The target is a calcineurin-like phosphoesterase domain-containing protein from Lactobacillales.

Target sequence: MKYFIADLHFYHEAVITFSDRPFQDVTEMNKQLINNWNKVVKSPKDEVYILGDFVYRGTGEQANQILKKLRGRKYLIKGNHENYLKDEAFDSTLFEWVKDYYSFKYNKRRFVLFHYPILEWDGFYQGAIHLYGHVHNTRVAYFKDMLGATAMNVGVDMIDYKPISIDEVVQVVSQREMP

Starting minibinder sequence: LGFLSDENEQRVRRMNPPQAVAFLRDAIAIAAAQVGKGSKITAEDIDEFRDMLHMHAENPAKLVNVFQMMMKLAQ

Every structure and binding effect described here is a computational prediction rather than a measurement.

The predicted verdict on M55Q+K62E is greatly reduced binding relative to the starting design, which remains the current lead. In that design, Met55 on binder helix 3 rests against target His134 and His136. Lys62 on binder helix 4 hydrogen-bonds to the target's Thr17 backbone, lies against its Phe18 and forms a salt bridge with its Asp20. The candidate cannot be placed reliably on the target. Repulsion from Asp20 and lost nonpolar packing are both plausible causes, but the two changes cannot be separated here.

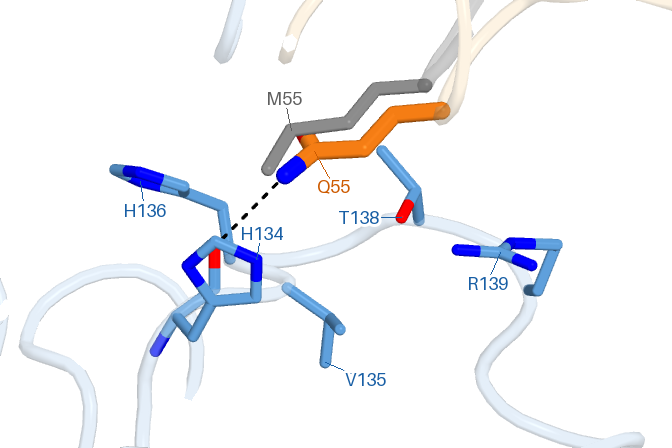
M55Q is shown near target His134, His136 and Thr138, with the old side chain gray, the new one orange and target residues blue. Here and below, any dashes link polar atoms that lie close in one sampled model; a bond that most other predictions lack is treated as absent in the text.

The expected effect of D45S on affinity is detrimental. Asp45 on binder helix 3 forms a salt bridge with target Arg57, whereas serine hardly reaches that loop residue. A small, neutral side chain probably offers too little in place of the charge pair, and Asp45 stays.

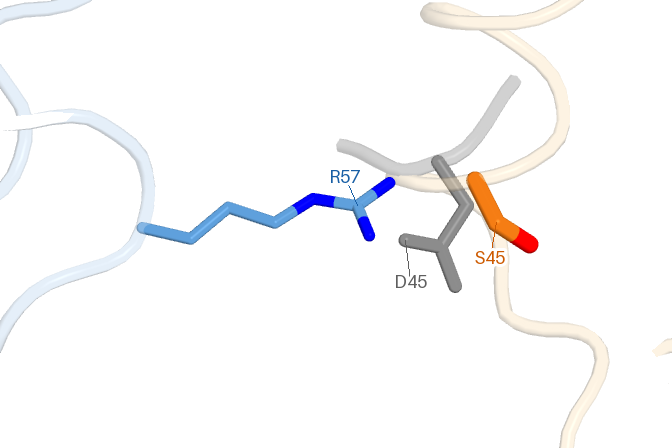
D45S is shown beside target Arg57.

With the change K72Y, the binder's modelled hold on the target is looser. Lys72 on binder helix 4 pairs with the negative charge of target Glu13. Tyrosine cannot form that salt bridge, which may be why the candidate has no dependable bound structure. Lys72 is retained.

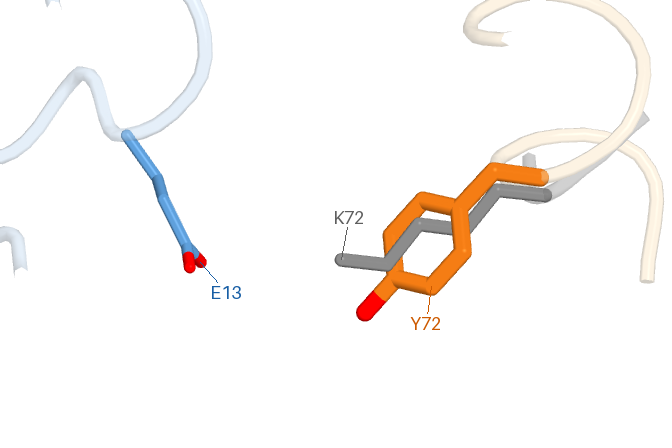
K72Y is shown beside target Glu13.

Consider N65A+M69Y, which is predicted to improve binding greatly. On binder helix 4, Asn65 lies against target Thr17 and Phe18, and Met69 touches Phe18. Ala65 gives up most of its predecessor's contact, while Tyr69 spreads across target Ala14, Thr17 and Phe18 and hydrogen-bonds to Thr17. A broad ring with a polar tip seems to suit this target helix, although neither change is tested alone and contacts along binder helix 3 also shift. This candidate becomes the current lead.

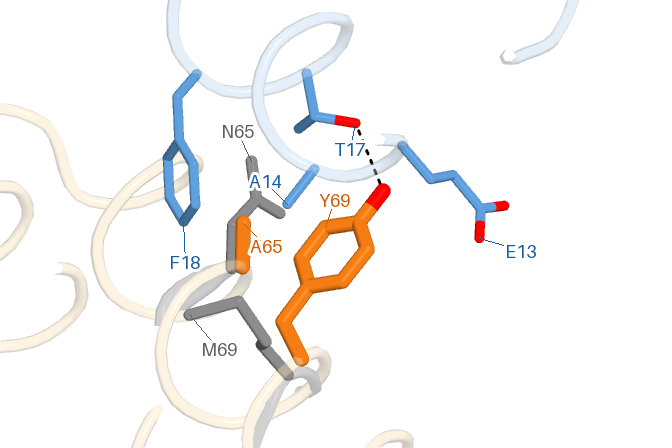
N65A+M69Y is shown with target Glu13, Ala14, Thr17 and Phe18.

Here is what K62R does to this binder: it lowers predicted affinity. Like lysine, binder Arg62 forms a salt bridge with target Asp20, rests on target Phe18 and hydrogen-bonds to its backbone, but it no longer lies against target Thr17. Binder Glu44 also loses contacts, while binder Glu48 and Asp51 gain some. These mixed shifts give no clear cause, and Lys62 stays.

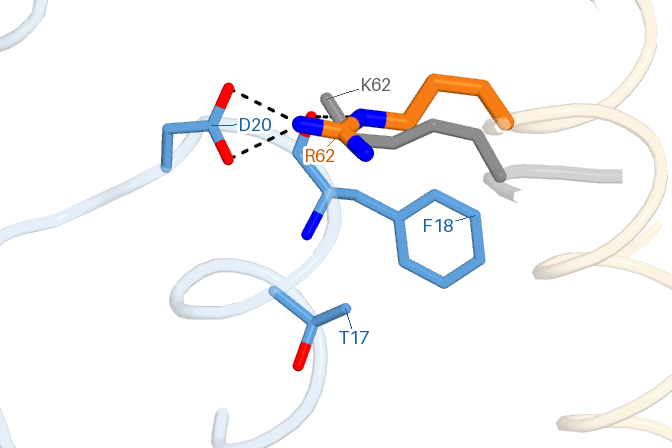
K62R is shown with target Thr17, Phe18 and Asp20.

Carrying E48D, the candidate is expected to be a much weaker binder than the current lead. Glu48 on binder helix 3 sits against target His12, Tyr56 and His81, hydrogen-bonding to His81. Asp48 makes polar contacts with target His12, Tyr56 and Arg57 but leaves His81, and binder Glu44 and Asp45 lose contacts with Tyr56. The shorter side chain may reach its partners only at a cost to its neighbors. Glu48 is kept.

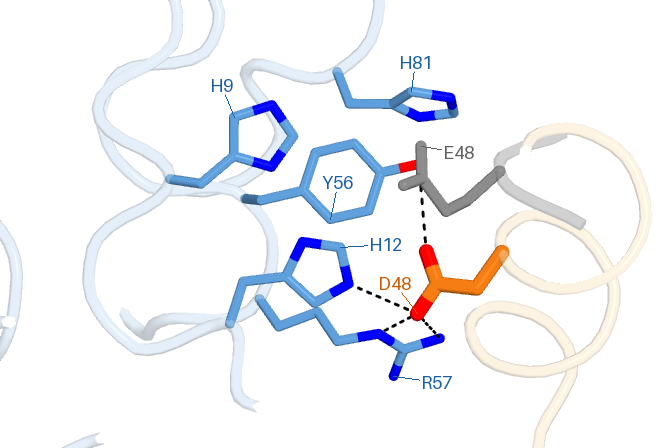
E48D is shown among target His9, His12, Tyr56, Arg57 and His81.

The computed verdict on H56E is sharply reduced binding. His56 on binder helix 3 lies against target Phe18 and hydrogen-bonds to its backbone, whereas glutamate only grazes target Phe18 and Thr138. A carboxylate has no ring to pack and normally no hydrogen to donate, which probably makes it a poor substitute. His56 remains.

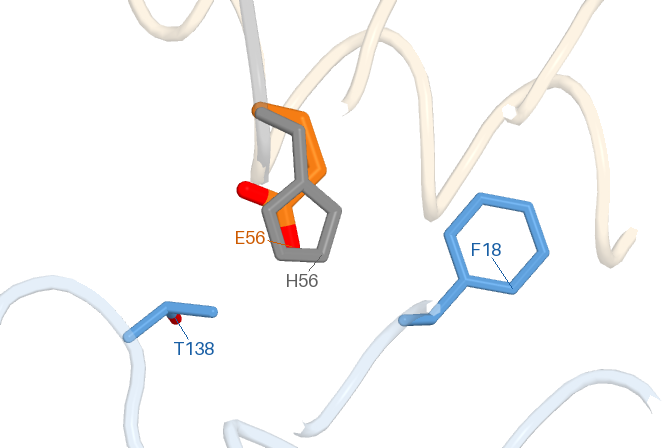
H56E is shown with target Phe18 and Thr138.

For D51E, the predicted effect on affinity is beneficial. In the current lead, Asp51 on helix 3 hydrogen-bonds to target Asn80, while Glu51 bonds to both Asn80 and the adjacent His81. The extra methylene probably lets the same acidic group reach this loop more easily. Nearby contacts rearrange too, with binder Glu48 gaining hydrogen bonds to target His12 and Tyr56. D51E joins the current lead.

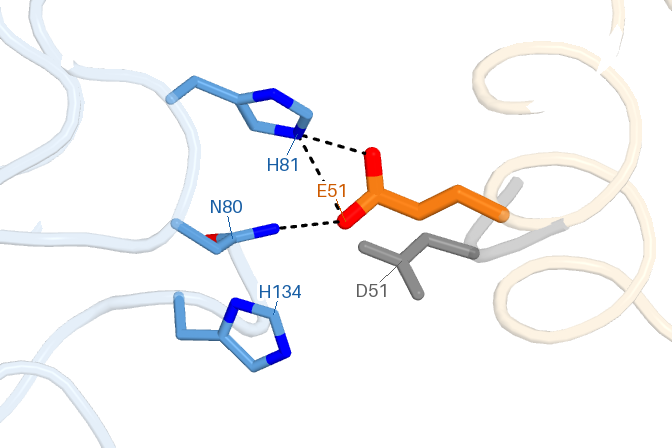
D51E is shown with target Asn80, His81 and His134.

The change M55K leaves the binder with a far looser predicted hold. Binder Met55 lies against target His134 and His136. Lysine keeps the His134 contact and adds a hydrogen bond to its backbone, but loses His136. The likely reading is that this site prefers an uncharged, nonpolar side chain, and that the new bond does not repay the cost of partly burying a charge. Met55 stays.

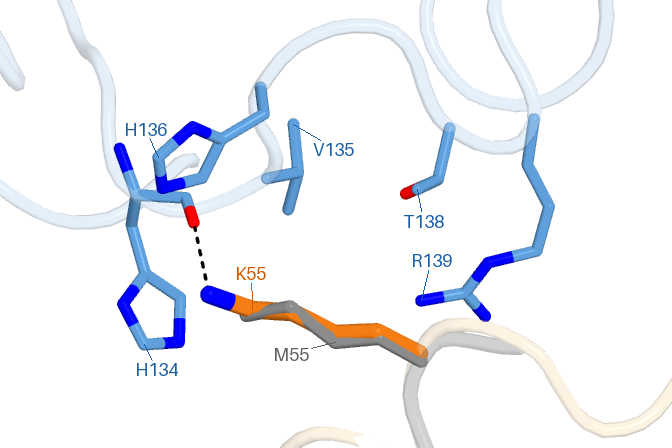
M55K is shown near target His134, His136 and Arg139.

Consider M52Y, which tends to improve binding in the predictions. At this position on binder helix 3, methionine and tyrosine both rest against target Phe18. Elsewhere, binder Glu44 gains packing against target Tyr56, and binder Thr42 loses a hydrogen bond to target Arg57. Tyrosine may fit Phe18 better than flexible methionine does, though the contacts alone do not explain the gain. M52Y is carried forward.

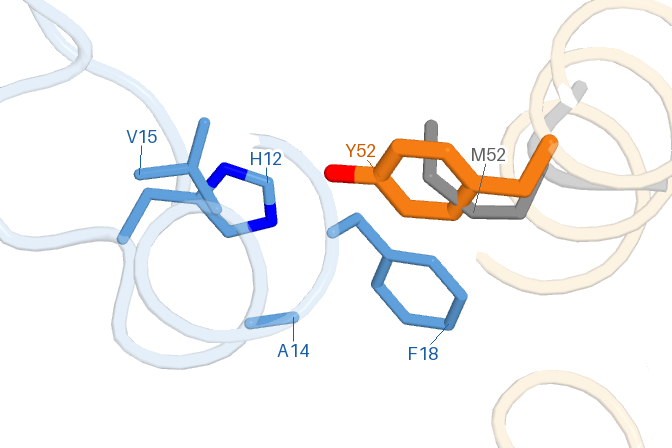
M52Y is shown with target His12, Ala14, Val15 and Phe18.

What E51N does to this binder is lower its computed affinity steeply. Binder Glu51 hydrogen-bonds to target Asn80 and His81, while asparagine only brushes Asn80. Asparagine is as short as the earlier aspartate and also neutral, so both reach and charge may matter. Binder Glu44 also loses its salt bridge with target Arg57. Glu51 is retained.

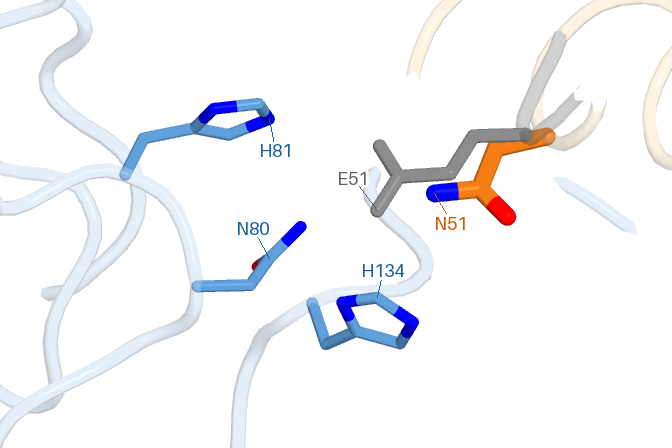
E51N is shown with target Asn80, His81 and His134.

Carrying E48D, now alongside Glu51 and Tyr52, the binder is predicted to be weaker than the current lead. Asp48 preserves the interactions with target Tyr56 and Arg57 but loses the hydrogen bond to target His12, which bonds to binder Tyr52 instead. The setback in both backgrounds suggests that glutamate's length suits this cluster of loop residues, and Glu48 stays.

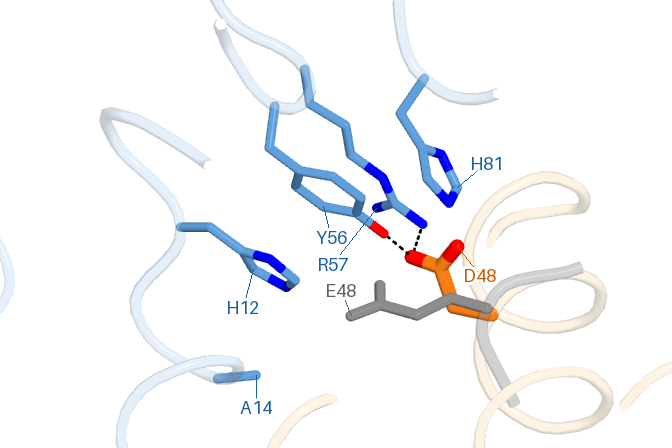
E48D is shown among target His12, Ala14, Tyr56, Arg57 and His81.

The modelled verdict on D45L is strongly reduced binding. Leucine lies against target Arg57 but cannot replace the salt bridge made by binder Asp45, and binder Glu44 comes away from target Tyr56. An aliphatic side chain is probably a poor partner for the charged end of arginine. The change is not kept.

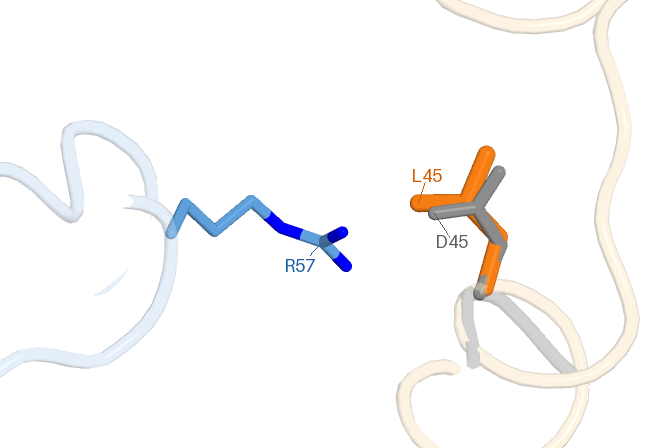
D45L is shown beside target Arg57.

The expected effect of Y52V+V66E on affinity is highly detrimental. Binder Tyr52 on helix 3 and Val66 on helix 4 both contact target Phe18, and with both replaced, no trustworthy binding arrangement emerges. Valine may be too short at position 52, or glutamate may put an unwelcome charge beside the aromatic ring. Their contributions are unresolved, and neither is adopted.

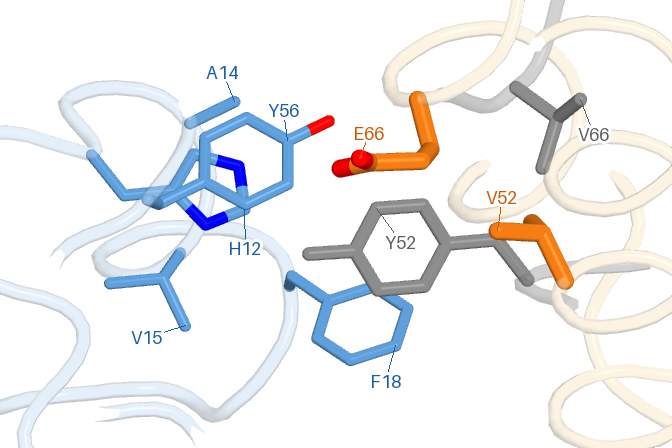
Y52V+V66E is shown with target His12, Ala14, Val15, Phe18 and Tyr56.

With the change A65I, the binder's computed hold on the target loosens. Ala65 touches target Phe18 in the current lead, and isoleucine extends that contact to target Thr17, while binder Glu44 loses its packing against target Tyr56. The branched side chain may shift how the helices sit, so that added contact brings no benefit. Ala65 remains.

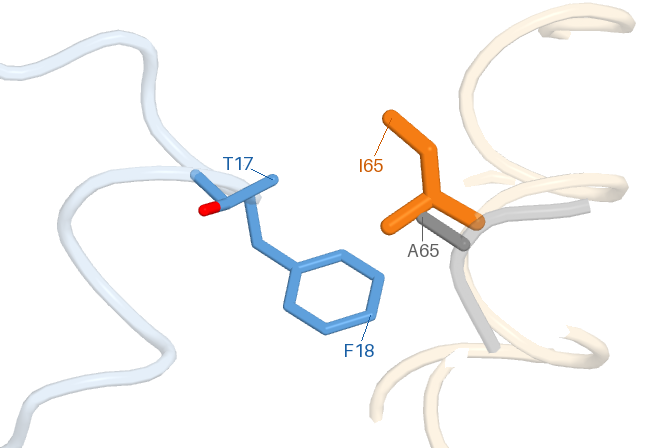
A65I is shown with target Thr17 and Phe18.

Consider A43E+Y52L, which is predicted to leave binding about where it is. Position 43 on binder helix 3 makes no lasting target contact as either alanine or glutamate, and binder Leu52 takes over tyrosine's packing against target Phe18. Binder Glu48 loses a hydrogen bond to target Tyr56 without evident net cost. The current lead stands.

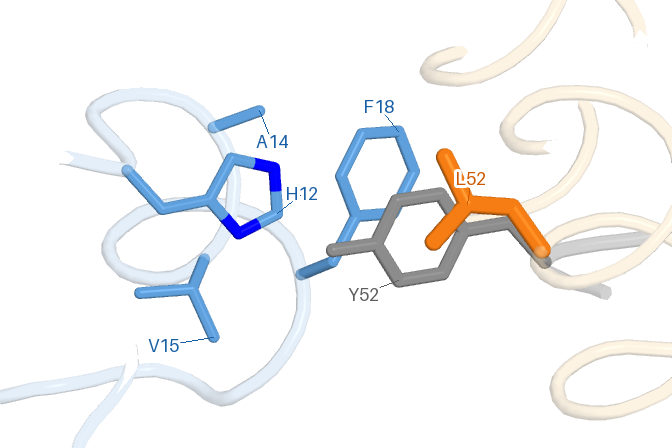
Y52L, from A43E+Y52L, is shown with target His12, Ala14, Val15 and Phe18.

Here is what Y52L alone does: it keeps predicted affinity roughly unchanged. Leucine again rests against target Phe18, so binder position 52 does not appear to need a ring or a hydroxyl. Leucine and tyrosine may both offer a bulky surface that is less flexible than methionine. With no gain from the change, Tyr52 stays.

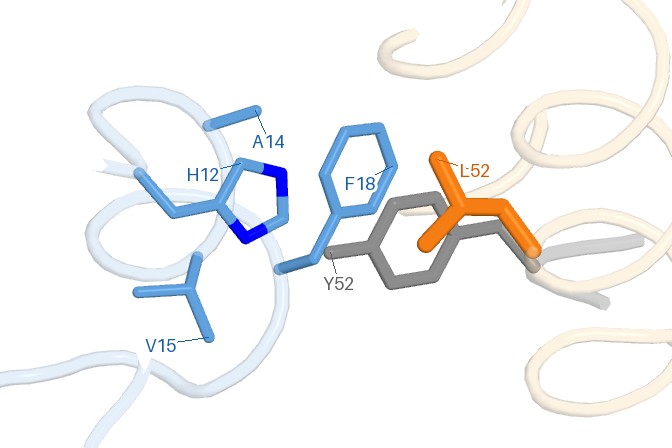
Y52L is shown with target His12, Ala14, Val15 and Phe18.

Carrying D45Y, the candidate is expected to bind about as well as the current lead. Tyrosine trades the salt bridge with target Arg57 for packing against it. Binder Glu44 loses its contact with target Tyr56, as it does with D45L, so that loss alone does not explain leucine's result. An aromatic ring can attract arginine through a cation–π interaction, which might explain why tyrosine is tolerated where serine and leucine are not. Asp45 is kept.

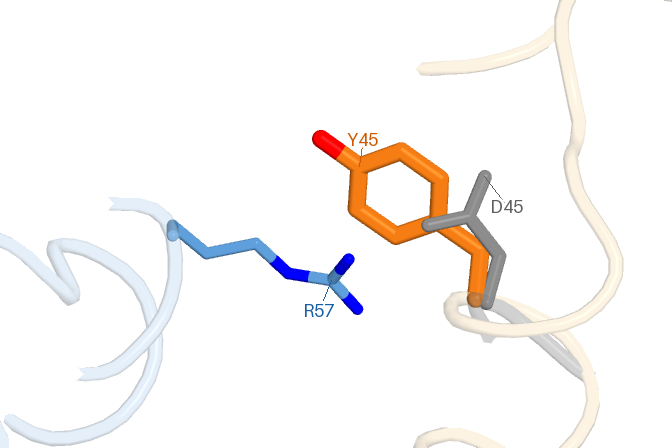
D45Y is shown beside target Arg57.

The best design overall carries D51E+M52Y+N65A+M69Y. It is predicted to bind far better than the starting design, and its interface is modelled with confidence.

Final sequence: LGFLSDENEQRVRRMNPPQAVAFLRDAIAIAAAQVGKGSKITAEDIDEFREYLHMHAENPAKLVAVFQYMMKLAQ

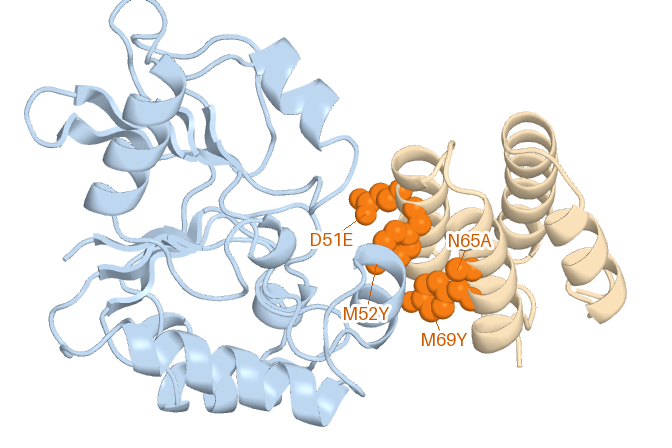
The whole final complex is shown with the target pale blue, the binder pale orange and the side chains of D51E+M52Y+N65A+M69Y as orange spheres.

The predictions favor a binder that surrounds target Phe18 with packing side chains from helices 3 and 4. On the binder, these are tyrosine or leucine at 52, histidine at 56, valine at 66 and the pairing of small Ala65 with broad Tyr69. Nonpolar binder Met55 covers target His134 nearby.

Around that patch, the predictions favor charged side chains with enough reach. Binder Glu48 spans target His12, Tyr56 and Arg57, and binder Glu51 reaches target Asn80 and His81. Binder position 45 meets Arg57 with either aspartate or tyrosine, while binder Lys62 and Lys72 pair with target Asp20 and Glu13, respectively. Binder Glu44 contacts target Tyr56, Arg57 and Asn83, but is never varied.

The predictions argue against shortening binder residues 48 or 51, and against serine or leucine at 45, lysine at 55, glutamate at 56, arginine at 62, isoleucine at 65 and tyrosine at 72. Glutamine at 55, valine at 52 and glutamate at 62 or 66 are also suspect, although each is seen only alongside another change.